# Editing a minibinder against a Mov34/MPN/PAD-1 family protein

An isoleucine on a loop of the target meets side chains from a helix and two strands of the starting binder. The target is a Mov34/MPN/PAD-1 family protein from Bacteroidota, and the binder is a 65-residue miniprotein.

Target sequence: MEIKVNKYTIVIHREPLEILNSFTQNSTKAPESGGIIIGKIIQGQINIIKLSVPTILDKSSRTNFERNKVSAQIILDYEFYNSNGQLTYLGEWHTHPEPFPVPSRTDLQMLKQQFKSNKIMTEFILLLIRGTKGIYLRIMDEEGFQEIKLNCSDLII

Starting binder: MKLEVDLPEEDLKILIKELWRMTNEKKVPVTAGSNDGGKYTITLNDKEILEAIKKLVKELKEKNQ

Predicted complex (target, then binder):
């Protein structure tokens, strides 16, 4: 799936879309889930190739997800090694229980911190939030942030 | 399907890596959580992966004895 956001073209591969759907909070008891976005830049296009899934060390509730930094690094190192250095960290994903999600202040603060920490590796950072009926996508760079809101019907299989 | 896991952190790192390898290769979603009592639960819907993880957990426990 190809998405254009200002100067960026984002290509979301099928597997990430399947992961987002698998963790959607479709019941009142479903916990918030999340992880890291893994991919690469191909000809100036941002390719989202994999999402990590919750690990045994992560913490979650209905409305909160706290990924473990060590477990995320284990997954990232695995993918980096097995791709001969081609797959890298692109950002963060998580689920929200509401239909059409917007990031919380905590989400935005986390993203700003990750952008500062990851600036040497890439010029941007991504945030994906899966609601029950839509997806929120944000990209942050030196100029600030660009955002797009997608309905689930806009995610053609 | 659920598996409770009670292992030291270094062994949990091994488990996380192997679980990621197997579930990512087969694209199997997994849910994991911790209890306040320091025990962890793994939930997934793949019998072969679950059995492989059970064997790994057993081997890690025997190494620590």
């Amino acid at each position: 799936m190809e998405i254009k956001v200002n100067k960026y073209t984002i290509v979301i591969h099928r597997e990430p879309l399947e992961i987002l759907n698998s963790f959607t909070q479709n019941s009142t008891k479903a916990p918030e889930s999340g992880g890291i976005i893994i991919g690469k830049i191909i000809q100036g296009q941002i390719n989202i190739i994999k999402l990590s899934v919750p690990t045994i060390l992560d913490k979650s509730s209905r409305t909160n997800f706290e990924r473990n930094k060590v477990s995320a690094q284990i997954i990232l190192d695995y993918e980096f090694y097995n791709s001969n250095g081609q797959l890298t960290y692109l950002g963060e994903w998580h689920t929200h229980p509401e239909p059409f999600p917007v990031p919380s202040r905590t989400d935005l603060q986390m993203l700003k911190q990750q952008f500062k920490s990851n600036k040497i590796m890439t010029e941007f950072i991504l945030l994906l939030i899966r609601g029950t009926k839509g997806i929120y996508l944000r990209i942050m760079d030196e100029e600030g942030f660009q955002e797009i809101k997608l309905n689930c019907s806009d995610l053609i299989i | 399907m659920k598996l409770e896991v009670d292992l030291p952190e270094e062994d949990l790192k091994i488990l996380i890596k192997e679980l990621w390898r197997m579930t990512n290769e087969k694209k199997v979603p997994v849910t994991a959580g911790s209890n306040d009592g320091g025990k962890y639960t793994i939930t997934l819907n793949d019998k072969e992966i679950l059995e492989a993880i059970k064997k790994l957990v057993k081997e890690l426990k025997e190494k620590n004895q």

That isoleucine is target I56. The binder's first helix lies against it and neighbouring L57, and also meets the target helix carrying I74, Y78 and E79. Nothing here is measured by experiment; structures and binding effects alike are computational predictions. Each mutant is one edit to the running best, which is initially the starting binder.

## 1. R21Y

Binder R21, on the first helix, rests against target Y78. Set against the running best, the R21Y mutant is predicted to bind worse. It has no reliable modelled pose, so the cause is uncertain, but a stiff ring may suit the space beside Y78 less well than flexible arginine.

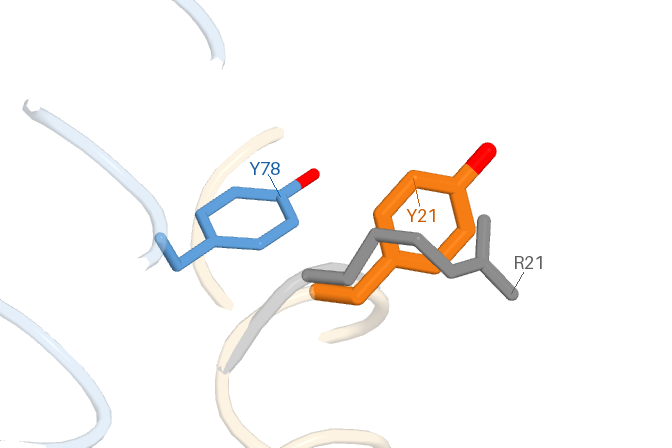
R21Y beside target Y78, with the old side chain in gray, the new one in orange and the target in blue. Each close-up shows one of several predicted models, with close polar atoms joined by dashes; the text follows the consensus of the predictions, so the two can differ.

## 2. P29E

Binder P29 sits in a loop and makes no lasting contact with the target. With P29E introduced, predicted affinity falls. The model cannot place this mutant with confidence. One possibility is that a negative charge is unwelcome on this part of the target.

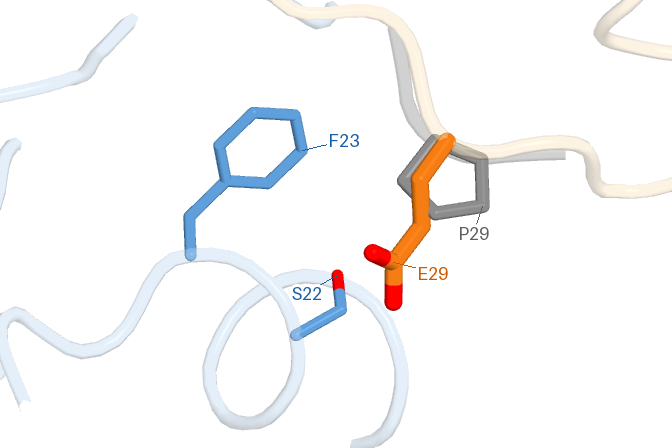
P29E, shown with target S22 and F23.

## 3. W20Q

Binder W20, on the first helix, contacts target S52, V53, I75, Y78 and E79, and hydrogen-bonds to E79. With W20Q applied, binding is expected to be reduced. No dependable pose emerges. Glutamine can still donate a hydrogen bond, but probably cannot replace the broad packing surface of the indole.

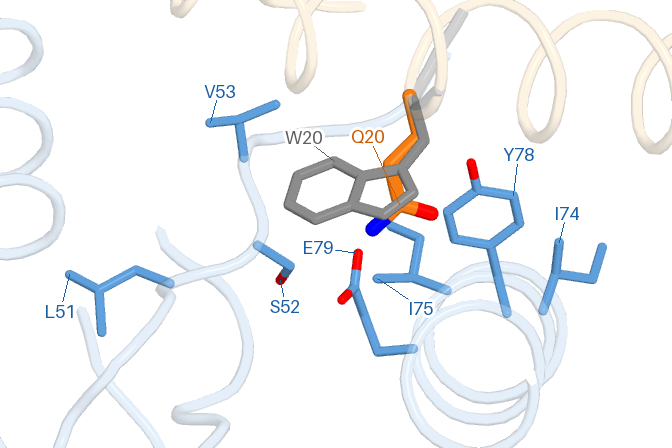
W20Q laid onto the earlier pose, among target residues including S52, I75, Y78 and E79.

## 4. T31I

Binder T31, on the second strand, only grazes target F23. In the prediction, T31I appears neutral, and it is not carried forward. Isoleucine merely brushes target V53 and P54, so its added hydrophobic surface probably finds little to bury itself against.

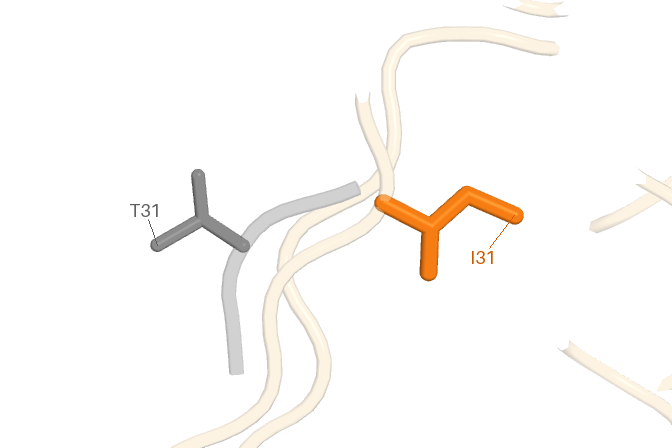
T31I with the old binder laid onto the new pose and no target residue near enough to draw.

## 5. I16H

Binder I16 points from the first helix toward target T55, I56, L57 and S71. What I16H produces is far weaker predicted binding. The complex is too uncertain to assign contacts. A flat, polar imidazole is probably a poor match for a largely nonpolar recess that holds a branched aliphatic side chain.

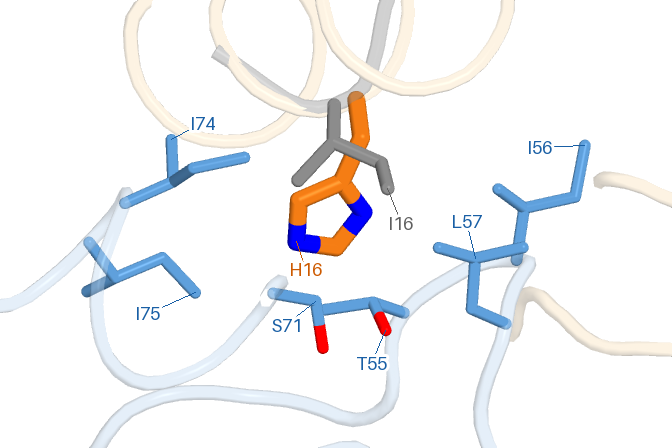
I16H laid onto the earlier pose, with target T55, I56, L57, S71, I74 and I75.

## 6. Y40D

Binder Y40, on the third strand, covers target I56 and L57. Compared with the running best, Y40D is computed to bind far worse. Its placement is unresolved, but the edit likely costs twice, removing an aromatic cover and leaving a charge near two hydrophobic side chains.

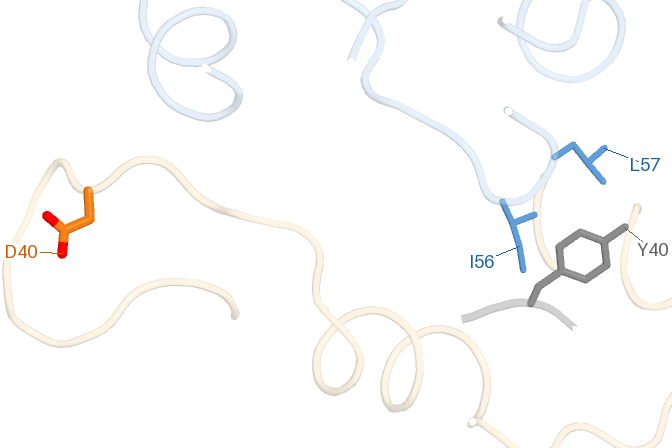
Y40D laid onto the earlier pose, beside target I56 and L57.

## 7. V30F

Binder V30, in a loop, leans on target V53. With V30F introduced, predicted affinity drops sharply. There is no trustworthy pose to inspect. Both side chains are nonpolar, so size or shape is the likely problem: the ring may not fit where valine does.

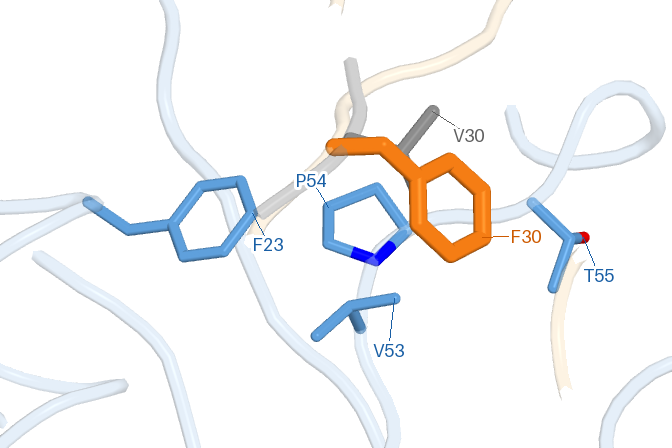
V30F, shown with target F23, V53, P54 and T55.

## 8. R21F

R21F replaces the binder arginine that lies against target Y78 with phenylalanine. With this edit applied, modelled binding is reduced, and the pose is uncertain. Since tyrosine also loses ground, its hydroxyl is unlikely to be the cause. Losing arginine or adding a ring would explain both results.

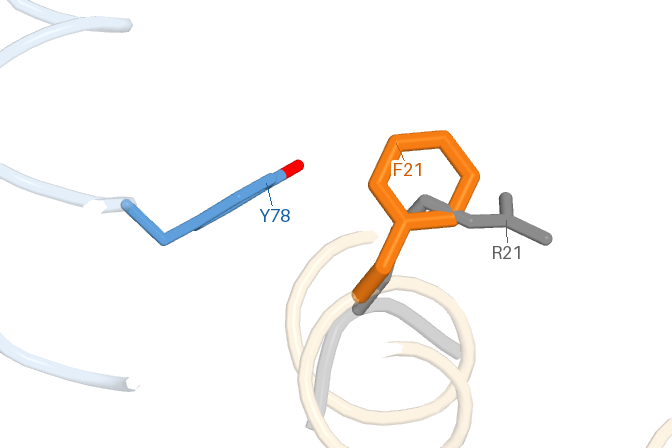
R21F beside target Y78.

## 9. W20Y

W20Y puts a smaller aromatic where the binder tryptophan spans target S52, V53, I75, Y78 and E79. In the prediction, this appears to compromise binding. No convincing complex results. Taken with W20Q, this suggests that the site favors the indole's particular size and hydrogen-bond geometry.

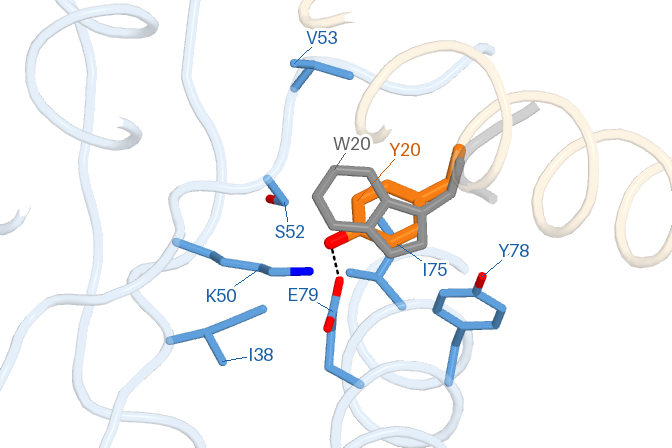
W20Y among target residues including S52, V53, I75, Y78 and E79.

## 10. I16V

I16V trims one carbon from the binder side chain that meets target T55, I56, L57 and S71. The result is tighter predicted binding, and this mutant becomes the running best.

Valine keeps target T55, L57 and S71 and trades I56 for I74. Binder V30 and A32 now reach target F23, and binder G33 forms a backbone hydrogen bond with target P54. Meanwhile, binder K27 loses its salt bridge to target E15, and binder W20 and A32 let go of target V53 and T55, respectively. The smaller branched side chain may let the binder settle more comfortably while keeping the recess nonpolar.

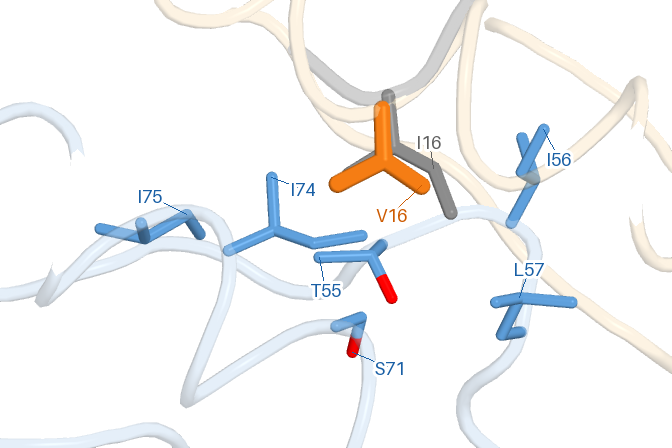
I16V, surrounded by target T55, I56, L57, S71, I74 and I75.

## 11. N35D

Binder N35, on the second strand, shares a backbone-to-backbone hydrogen bond with target D58. Against the running best, which now carries I16V, N35D is predicted to bind worse. Aspartate holds no stable contact. The binder also loses its G33 hydrogen bond and its packing against target F23, although binder K27 and A32 recover earlier contacts. Repulsion from target D58 is a plausible cause.

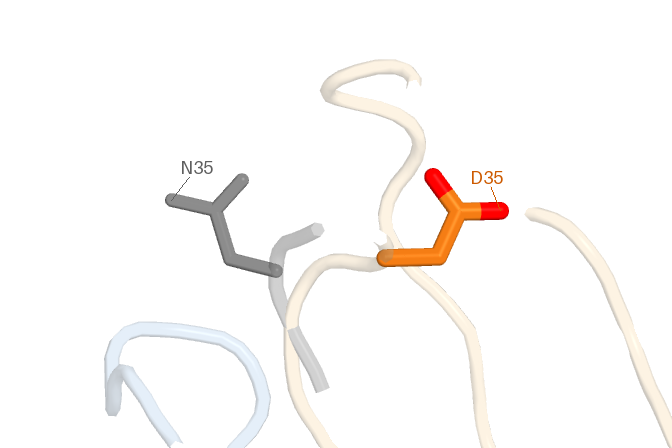
N35D with the old binder laid onto the new pose and no target residue within drawing range.

## 12. G33D

Binder G33, on the same strand, bonds through its backbone to that of target P54. With G33D introduced, computed affinity falls steeply. That bond disappears, and binder V30 and A32 lose their packing, while binder K27 and T31 pick up target E15 and F23, respectively. Glycine probably permits a close approach that a charged side chain obstructs.

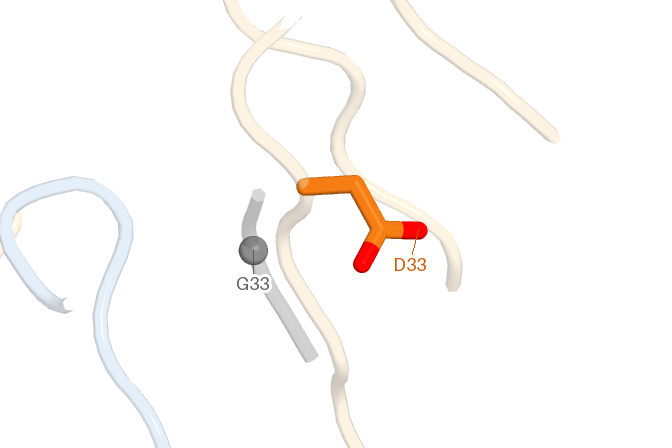
G33D with the old binder laid onto the new pose and no target residue close enough to show.

## 13. P29Q

P29Q puts glutamine in place of the binder's loop proline, which still has no regular partner. With it applied, predicted binding is enhanced, and P29Q joins I16V in the running best.

Glutamine lies against target E18 and I19 and hydrogen-bonds to S22. Binder N35 gains hydrogen bonds to target I56, D58 and S60, while the packing against target F23 and the bond to P54 are lost. A neutral amide may suit the surroundings of acidic E18 where glutamate would be repelled, although P29E is tested without I16V, so the comparison is imperfect.

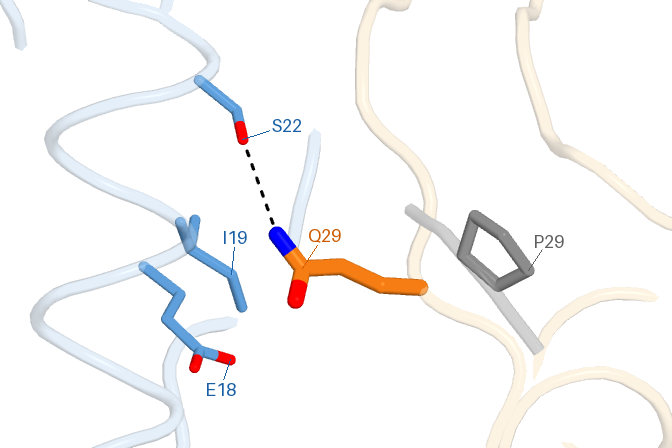
P29Q, shown with target E18, I19 and S22.

## 14. L15F

Binder L15, on the first helix, now makes only glancing contact with target I56. L15F appears to leave modelled binding about the same, and it is not kept. Phenylalanine does settle against I56, as does binder N35. Other binder residues already cover this isoleucine, so further contact may add little.

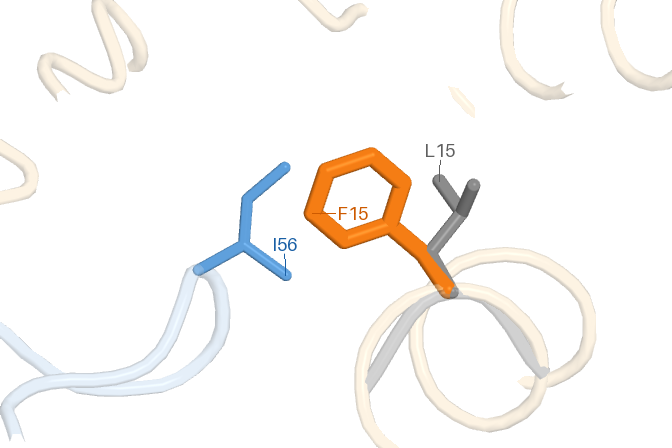
L15F beside target I56.

## 15. A32Q

Binder A32, on the second strand, just skims target F23. What A32Q yields is much weaker predicted binding. Glutamine contacts target T55 and I56 and hydrogen-bonds to the backbone of P54 and I56, but the pose shifts. Binder K27 regains its salt bridge, while binder V5, N24 and Q29 lose target I56, K50 and I19, respectively. Making room for the longer side chain probably costs more than its new bonds return.

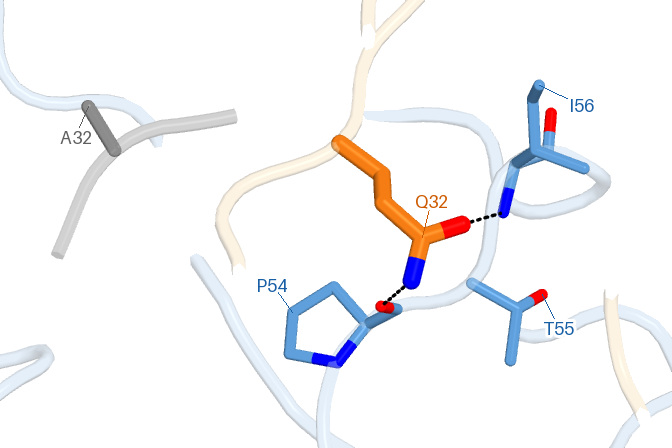
A32Q with the old binder laid onto the new pose, beside target P54, T55 and I56.

## 16. N24Q

Binder N24, on the first helix, hydrogen-bonds to target K50 in the running best. The N24Q mutant is predicted to bind better, and the edit is carried forward with I16V and P29Q. Glutamine bonds to the same lysine, so the contacts do not explain the gain. Its extra methylene might allow a more relaxed bond geometry.

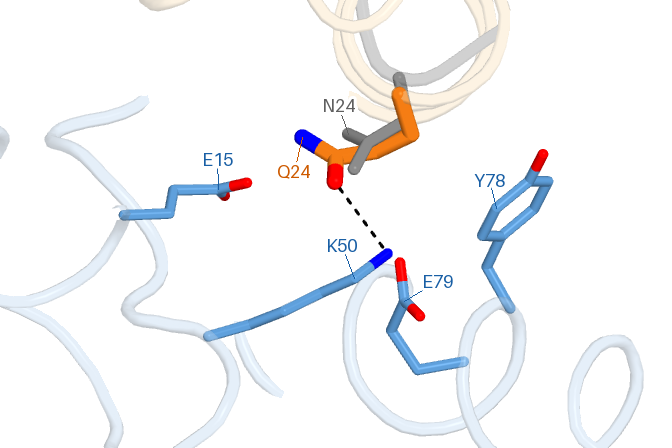
N24Q, shown with target E15, K50, Y78 and E79.

## 17. R21K

R21K retains the positive charge of the binder arginine that rests on target Y78. With it introduced, predicted affinity declines. Lysine still lies against Y78, but binder Q29 loses contact with target E18. With tyrosine, phenylalanine and lysine all falling short, arginine's guanidinium may matter because it is both flat and charged.

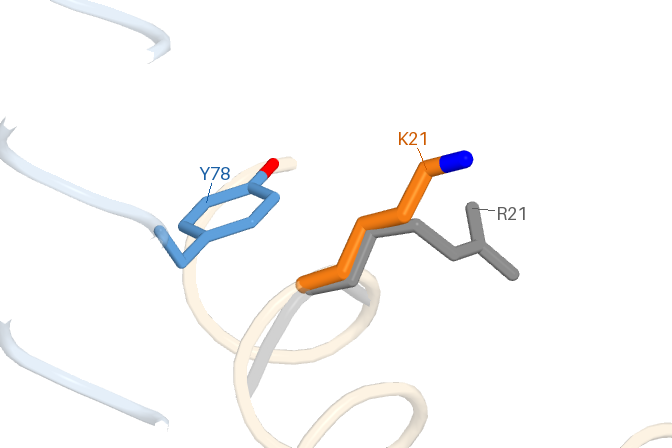
R21K beside target Y78.

## 18. A32F

A32F adds a phenyl ring to the binder alanine that lightly touches target F23. With it applied, binding is expected to be greatly reduced. The ring meets target P54, T55 and I56, and binder L15 and V16 gain contact with I56. However, binder V5, W20 and Q29 lose packing against target I56, E79 and E18, respectively. Polar glutamine and nonpolar phenylalanine both fare badly here, which points to bulk as the likely cause.

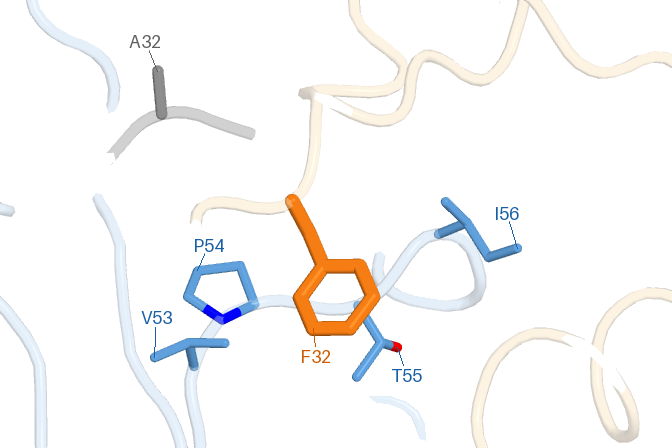
A32F with the old binder laid onto the new pose, beside target V53, P54, T55 and I56.

## The final design

The overall best carries I16V/N24Q/P29Q. It is predicted to bind far better than the starting binder, and its interface is modelled with confidence.

Final binder: MKLEVDLPEEDLKILVKELWRMTQEKKVQVTAGSNDGGKYTITLNDKEILEAIKKLVKELKEKNQ

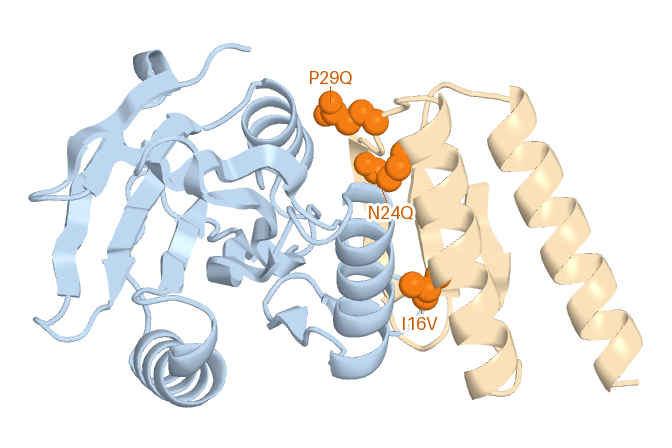
The whole final complex, with the target in pale blue, the binder in pale orange and the I16V/N24Q/P29Q side chains as orange spheres.

## What this target wants from a binder

The predictions favor a nonpolar cover over the target loop from T55 to L57, supplied by binder V5, L12, V16 and Y40. Position 16 does best with a small, branched aliphatic side chain, and position 40 strongly prefers tyrosine to aspartate. Along the target helix, binder K13 and K17 lie against I74, tryptophan is favored at position 20 against I75, Y78 and E79, and arginine is favored at position 21 beside Y78.

Around this core, the predictions favor neutral amides: binder Q24 for target K50, binder Q29 for target S22, and binder N35 for the backbone of target I56 and D58.

They disfavor acidic side chains at binder positions 29, 33, 35 and 40, histidine at 16, and added bulk at V30, A32 and G33. Extra hydrophobic surface at 15 or 31 brings no clear predicted gain. New contacts seem to help only when they outweigh what they displace elsewhere on the interface.